The starting design is an antibody Fv set against a mostly helical surface of an MmcQ/YjbR family DNA-binding protein from Cellulomonadaceae. All structures and binding outcomes here are predicted, not measured.

Target: MPATAFPEHAWLVDLVDELPGARAADQPAWDAVVLWIGDKMFGTIGTDGRGRDLLTLKLPPEDGEALRQAHAFVEPGYRLNKRHWTSVVLADPGAHRDLLAELVEDSYHCLLATLPRWRRREIGLLA

Starting design: VH: QITLKESGPTLVKPTQTLTLTCTVSGFYRSYYQVNWIRQPPGKALEWLGVIAGDETTNYNAAFMSRLTITKDNSKNQVVLTMNNMDPVDTATYYCARSGYKGLSDGLIYWGQGTLVTVSS VL: DIQMTQSPSSLSASVGDRVTITCKASQDIYDDVAWYQQKPGKAPKLLIYDASNRHTGVPDRFSGSGYGTDFTFTISSLQPEDIATYFCQQDYYYPFTFGQGTKLEIK

This is the structural model for those sequences.
């Protein structure tokens, strides 16, 4: 059931799978794990052309910009819209698990805010 | 303390484009969704649309052909643009937000509103 | 669009009275109803969300109930400062829609 394409990052897969209505799924055609709420993507785990594993997340543009200014290991989103998507180099020593978990949860809540209540009920977030 | 304030012209001629700005103070990440609502004099409130933190928009279909909502995060501003104004569009325009993640807590934070009159 | 039919359209009551206002949704919206108070010249204030939950700081005399299509808003003991117009709103489905309002006057 859990995504298996990046076993060294299984803790991120587990974190996402524990968020209500969210799931991490292998996407073999992209050589990636995709992070979903319903049919909406909010992130990926994948490898760039330099062989670095990246966590890429949709964030409010100003939050993504602030992160990139604060951390050299945070870069514009790999292969995605650079204004809305932000990538974190997972192997960097500064990419602590607490930071990554916070960013995943922020991205998840950012996407939830786009969903009206009927949609959240449809995907099992509300009773 | 989160506050919202609408600014822009109070008088617009028919066929002109209305541009209103909602300035958000005391900004917090979980409050990134801003709604625009209007109230014609003596009538019910009408929801116009919403913009989320990621700039995703949803519009009331009745206004969608002439309505655009955008963000300028560097200025903490949300902008309403409504084309081809008509006297029936005369109303008090409000920006408003929920106080919680998502839409579950109703609209807690409202601007004071700005009356826009559309007249020749 | 989901129509919210609010009744009565106006109401006159005495201090201390129990006041009841109803909204009927044109389809099942679960408990996705909010109630607002609006005083003349002011923006609406949220009183009740999710049909029955009081917003922080709202006096205990204000309450709401309902599920599905029929919703009730109650002021248990009317106070002079409660003169206002009251609106229900559904937040289940876009576009969000409001009742036409109930104008409350105090004798």
């Amino acid at each position: 059931m859990p995504a298996t394409a990046f076993p060294e990052h299984a803790w991120l897969v587990d974190l996402v799978d524990e968020l209500p209505g969210a799931r991490a799924a292998d996407q073999p055609a992209w050589d990636a794990v995709v992070l979903w709420i319903g049919d909406k993507m909010f992130g990926t785990i994948g490898t760039d052309g330099r062989g670095r594993d990246l966590l890429t997340l949709k964030l409010p543009p100003e939050d993504g910009e602030a992160l990139r200014q604060a951390h050299a290991f945070v870069e514009p989103g790999y292969r995605l819209n650079k204004r809305h998507w932000t990538s974190v180099v997972l192997a960097d020593p500064g990419a602590h698990r607490d930071l990554l978990a916070e960013l995943v949860e922020d991205s998840y809540h950012c996407l939830l805010a786009t969903l009206p209540r009927w949609r959240r009920r449809e995907i099992g977030l509300l009773a | 303390q989160i506050t919202l304030k609408e600014s822009g012209p109070t008088l617009v001629k028919p066929t002109q484009t209305l541009t209103l700005t909602c300035t958000v103070s005391g900004f917090y990440r979980s409050y990134y969704q801003v709604n625009w609502i209007r109230q014609p004099p003596g009538k019910a409130l009408e929801w116009l649309g919403v913009i989320a933190g990621d700039e995703t928009t949803n519009y009331n279909a009745a206004f969608m052909s002439r309505l655009t909502i955008t963000k300028d995060n560097s200025k903490n501003q949300v902008v309403l643009t409504m084309n081809n104004m008509d006297p029936v569009d005369t109303a008090t325009y409000y920006c408003a937000r929920s106080g919680y993640k998502g839409l579950s807590d109703g609209l807690i934070y409202w601007g004071q509103g700005t009356l826009v009159t559309v007249s020749s | 669009d989901i129509q919210m039919t609010q009744s009565p359209s106006s109401l006159s009551a005495s201090v201390g009275d129990r006041v009841t206002i109803t909204c009927k949704a044109s389809q099942d919206i679960y408990d996705d109803v909010a109630w607002y108070q609006q005083k003349p010249g002011k923006a609406p204030k949220l009183l009740i969300y999710d049909a029955s939950n009081r917003h922080t700081g709202v006096p205990d005399r204000f309450s709401g109930s309902g599920y599905g299509t029929d919703f009730t808003f109650t002021i248990s003991s009317l106070q002079p400062e409660d003169i206002a117009t009251y609106f229900c709103q559904q937040d289940y489905y876009y576009p969000f829609t409001f009742g036409q309002g109930t104008k409350l006057e105090i004798k």

Binder residues are marked HC (heavy chain) or LC (light chain) and numbered sequentially along each chain. HC CDR2 lies against target Lys58, Arg83, His84 and Thr114. The LC loops meet target Arg117 and Arg121 with aspartates, and target Pro116 and Trp118 with tyrosines. Each round is judged against the reference, the best design so far.

Q: In round 1, HC R29S removes a salt bridge to target Asp106. Is the variant predicted to be worse at binding than the starting reference?

A: Yes, far worse, and it is dropped. No reliable pose emerges, but this lone substitution suggests that the arginine's charge or reach matters.

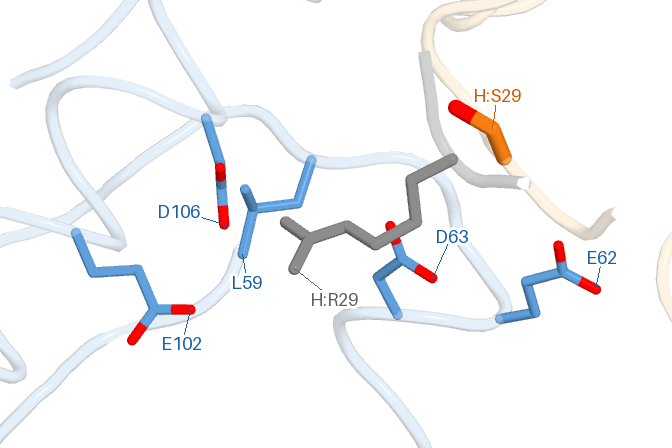
HC R29S, overlaid on the reference pose near target Glu62, Asp63 and Asp106, with the old side chain gray, the new one orange and target residues blue. Throughout, dashed lines are the polar contacts of just the one model drawn; the text follows the consensus of the predictions, so the two can differ.

Q: Round 2 combines HC A52N, D54W and E55W. The alanine touches target Thr114, while the two acids pair with target Lys58 and Arg83. Does the set help or hurt predicted binding?

A: It hurts badly and is discarded. The variant cannot be placed with confidence. Trading two salt bridges for bulky rings is a plausible cause, though no substitution is isolated.

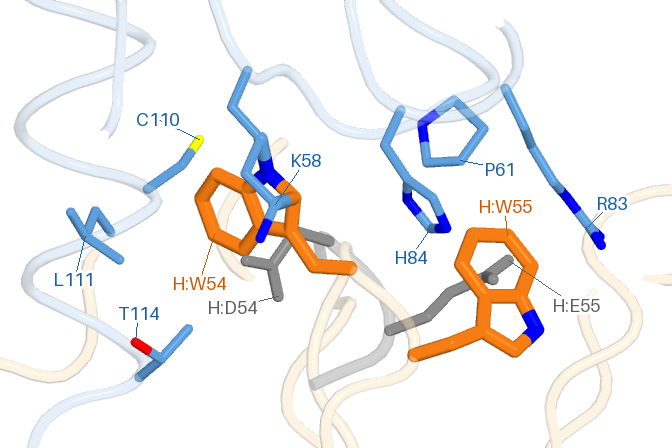
HC D54W and E55W beside target Lys58, Arg83 and His84.

Q: Round 3 makes HC G102W, where glycine grazes target Arg120, and LC D50S, where aspartate pairs with target Arg117. Would the variant bind less well than the reference?

A: Yes, it is predicted to bind less well, so the reference stays. Its pose is uncertain. The lost charge pair may be responsible, but so may the tryptophan.

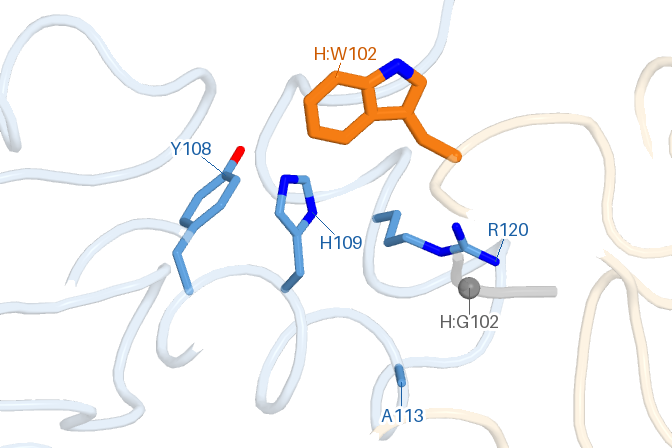
HC G102W, overlaid on the reference pose near target His109 and Arg120.

Q: Round 4 pairs LC D50Y with LC Y92F. The aspartate bridges to target Arg117; the tyrosine lies against target Trp118 and Arg121, sharing a backbone hydrogen bond with the former. Is predicted binding worse?

A: Yes, far worse, and neither is kept. There is no dependable pose. Suspicion again falls on losing LC Asp50, although it has not changed alone.

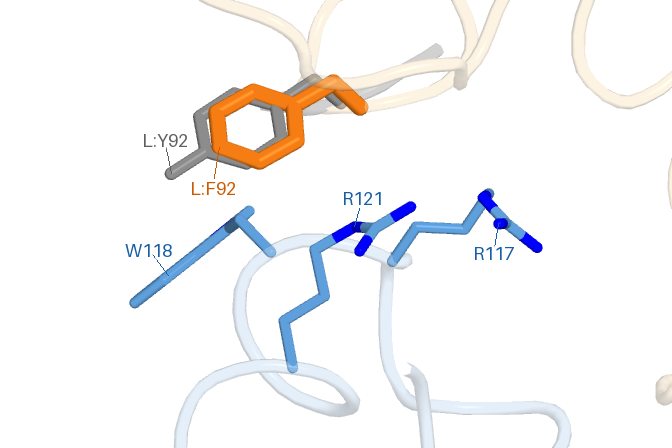
LC Y92F with target Arg117, Trp118 and Arg121.

Q: In round 5, LC Y94I replaces a ring resting on target Pro116. Does it help or hurt?

A: It hurts predicted binding greatly and is dropped. The binder's placement is unresolved, but aromatic rings stack well on proline, and branched isoleucine probably cannot reproduce that fit.

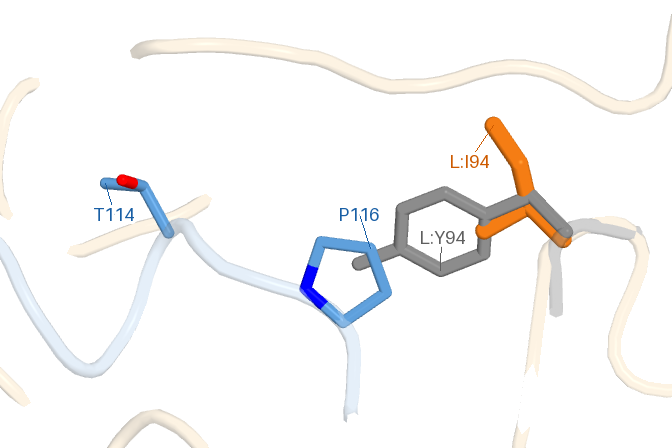
LC Y94I, overlaid on the reference pose near target Thr114 and Pro116.

Q: Round 6 makes HC Y100F, at a site without steady target contact, and LC D31N, at a salt bridge to target Arg121. Would the variant bind less well?

A: No, it is predicted to bind better and becomes the reference. LC Asn31 hydrogen-bonds to target Arg121, so a neutral partner seems sufficient there. HC Phe100 also lacks steady contact, and either substitution could supply the gain.

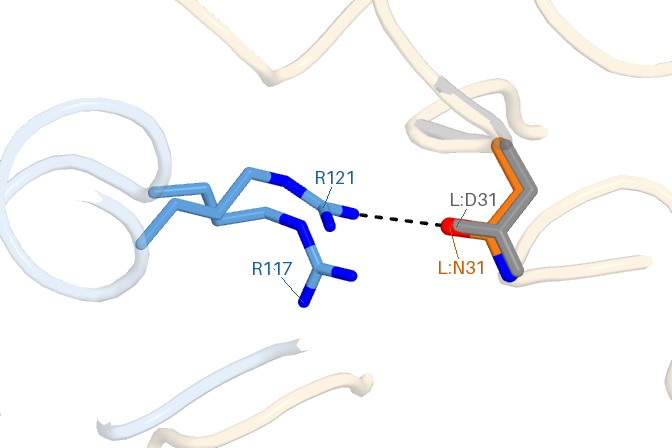
LC D31N with target Arg117 and Arg121.

Q: Round 7 joins HC Y32F, where tyrosine has no lasting target contact, with LC Y30R, where tyrosine leans on target Arg121. Is this variant worse at binding than the reference?

A: Yes, far worse in the prediction, and it is set aside. No trustworthy pose results. Arginine might repel target Arg121, though the HC substitution could also disturb its own loop.

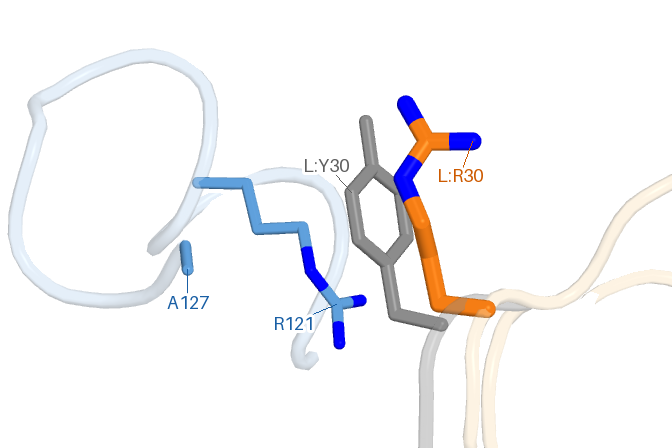
LC Y30R near target Arg121 and Ala127.

Q: Round 8 makes HC G53V, HC L103A and LC Y93W. The glycine skims target Pro60, Pro61 and Cys110. The leucine touches target Leu112 and has a backbone hydrogen bond to target Arg120, while the tyrosine meets target Trp118. Does the trio help or hurt?

A: It sharply hurts predicted binding, and the reference stands. Without a credible pose, crowding from the larger residues and lost leucine packing both remain possible causes.

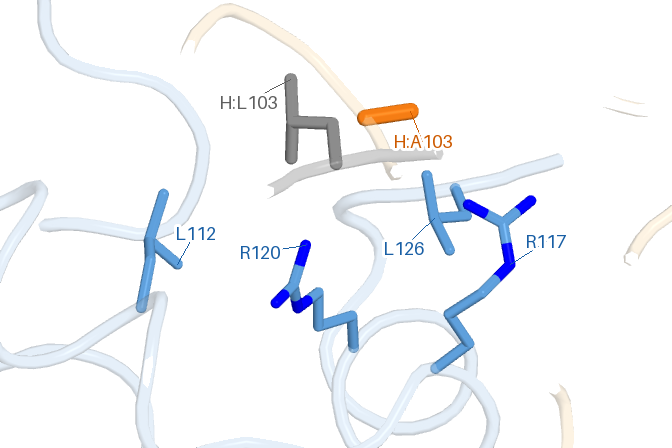
HC L103A among target Leu112, Arg117, Arg120 and Leu126.

Q: Round 9 combines HC G102Y with the reversal LC N31D. The glycine's backbone hydrogen-bonds to target Arg120, and the asparagine to target Arg121. Would the variant bind less well?

A: No, it is expected to bind about as well, and the reference stays. HC Tyr102 keeps the backbone bond and touches target His109 and Leu112, while HC Leu103 loses the latter. LC Asp31 regains its salt bridge, and HC Asp105 gains one to target Arg120. Gains and losses may cancel.

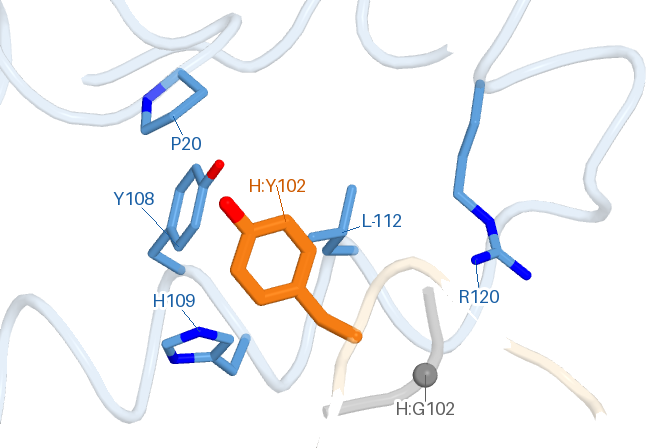
HC G102Y with target His109, Leu112 and Arg120.

Q: In round 10, LC Y93R replaces a tyrosine lying against target Trp118. Is the variant worse at binding than the reference?

A: No, it is predicted to be better and is carried forward. The arginine also lies against target Trp118, perhaps benefiting from a cation's attraction to an aromatic ring. Elsewhere, HC Asp105 engages target Arg117 and Arg120, while HC Asp54 and Glu55 lose some contacts, so the benefit may not be purely local.

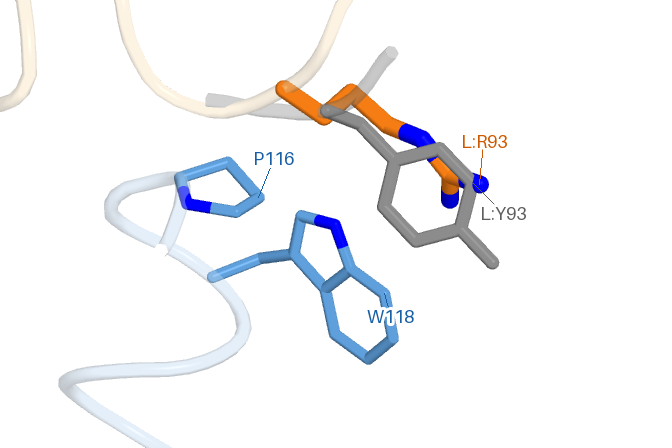
LC Y93R beside target Pro116 and Trp118.

Q: Round 11 makes HC E55D and LC Y30W. The glutamate pairs with target Arg83 but sits near the like-charged target Glu62; the tyrosine touches target Arg121. Does the pair help or hurt?

A: It hurts predicted binding and is dropped. HC Asp55 keeps the salt bridge and touches target His84, and LC Trp30 still meets target Arg121. LC Asp91 loses its packing against target Arg117, but the contacts offer no clear explanation.

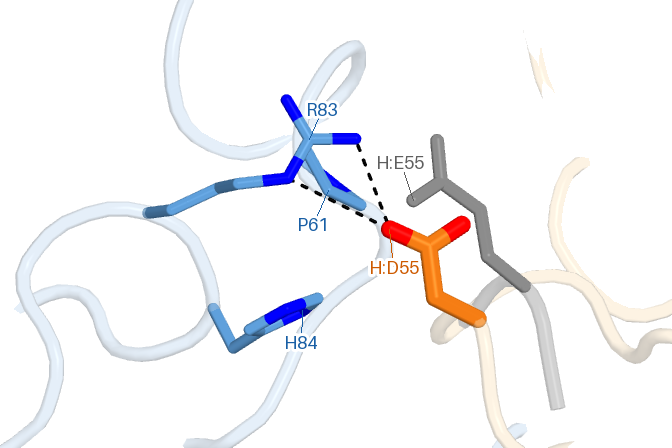
HC E55D with target Pro61, Arg83 and His84.

Q: Round 12 combines HC E55L, HC D105I and LC Y92F. The glutamate pairs with target Arg83, the aspartate touches target Arg117 and pairs with Arg120, and the tyrosine contacts target Trp118 and Arg121. Would the variant bind less well?

A: Yes, far less well by prediction, so none is kept. HC Leu55 touches target Pro61, HC Ile105 has no steady contact, and HC Thr56 leaves target Thr114. LC Phe92 retains its contacts and adds a backbone bond to target Arg117, making the lost salt bridges the likelier cause.

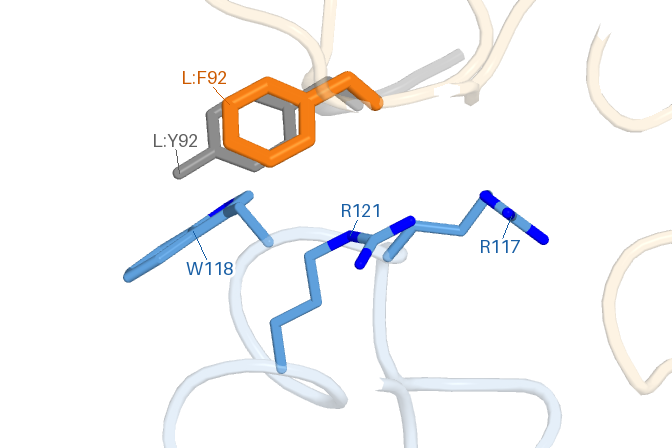
LC Y92F beside target Arg117, Trp118 and Arg121.

Q: In round 13, LC D32N neutralizes an aspartate that bridges to target Arg117 and Arg121. Is the variant predicted to be worse at binding than the reference?

A: No, they are comparable, and the reference is retained. LC Asn32 hydrogen-bonds to target Arg117 and still rests against it. Target Arg121 loses its links to LC positions 31, 32 and 92, but new contacts with target Lys58, His84 and Arg117 may compensate.

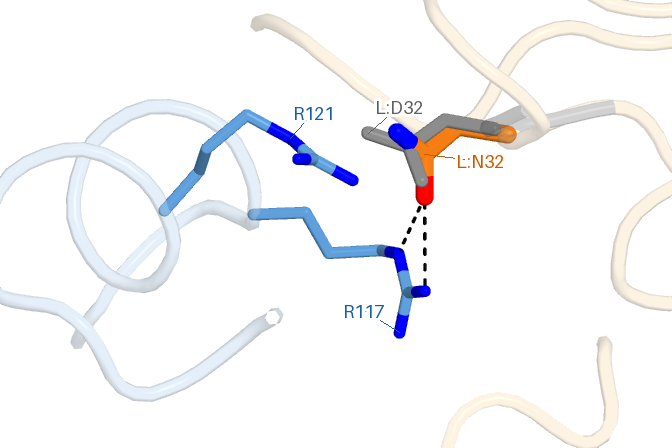
LC D32N with target Arg117 and Arg121.

Q: Round 14 makes HC Q33N, A52F and I108E. The glutamine touches target Ala113 and hydrogen-bonds to its backbone, the alanine now only brushes target Thr114, and the isoleucine has no steady target contact. Does the set help or hurt?

A: It helps predicted binding and becomes the reference. HC Phe52 covers target Ala113 and Thr114, while HC Asn33 and Glu108 make no lasting contact. HC Leu103 gains a backbone bond to target Arg117, and HC Thr56, HC Lys101 and LC Tyr92 each lose some packing. The ring may fill room left by the shortened glutamine, but no substitution can be credited alone.

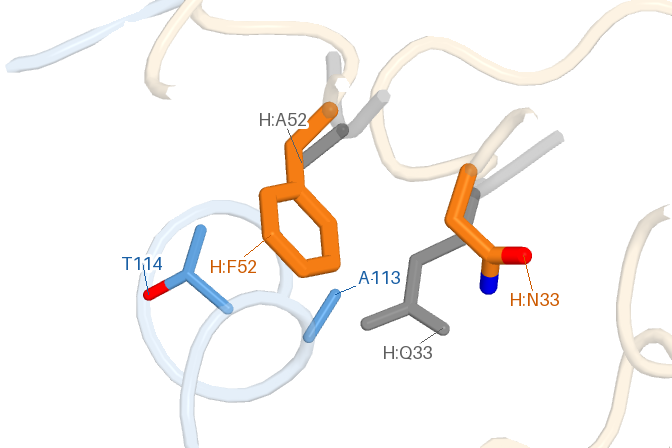
HC A52F and Q33N beside target Ala113 and Thr114.

The round 14 design is the best overall, carrying HC Q33N, A52F, Y100F and I108E with LC D31N and Y93R. It is predicted to bind far better than the start, with moderate confidence in the modelled interface.

Final design: VH: QITLKESGPTLVKPTQTLTLTCTVSGFYRSYYNVNWIRQPPGKALEWLGVIFGDETTNYNAAFMSRLTITKDNSKNQVVLTMNNMDPVDTATYYCARSGFKGLSDGLEYWGQGTLVTVSS VL: DIQMTQSPSSLSASVGDRVTITCKASQDIYNDVAWYQQKPGKAPKLLIYDASNRHTGVPDRFSGSGYGTDFTFTISSLQPEDIATYFCQQDYRYPFTFGQGTKLEIK

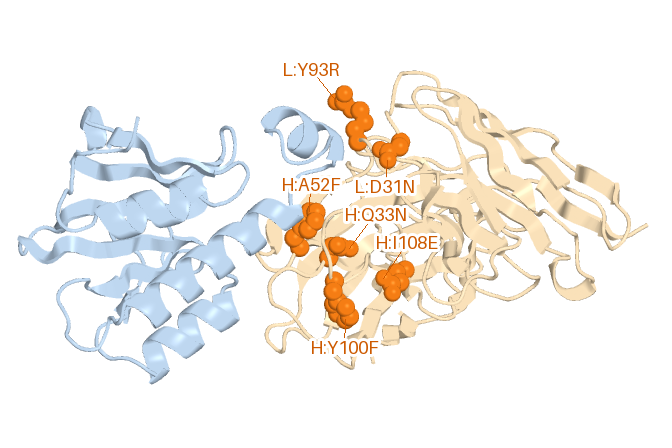
The whole final complex, with the target pale blue, the binder pale orange and side chains that differ from the start as orange spheres.

The predictions favor acids facing this target's basic residues: HC Asp54 at Lys58, HC Glu55 at Arg83, HC Asp105 at Arg120, and LC Asp50 and Asp91 at Arg117. Charge seems less essential at LC 31 and 32, where asparagine is tolerated.

They also favor broad packing surfaces: LC Tyr94 on target Pro116, LC Tyr30 on target Arg121, LC Tyr92 and Arg93 on target Trp118, and, with its companion substitutions, HC Phe52 over target Ala113 and Thr114.

The clearest things to avoid are serine in place of HC Arg29 and isoleucine in place of LC Tyr94. Combined substitutions also argue, less directly, against removing the acids at HC 54, 55 and 105 or LC 50, and against a positive charge at LC 30.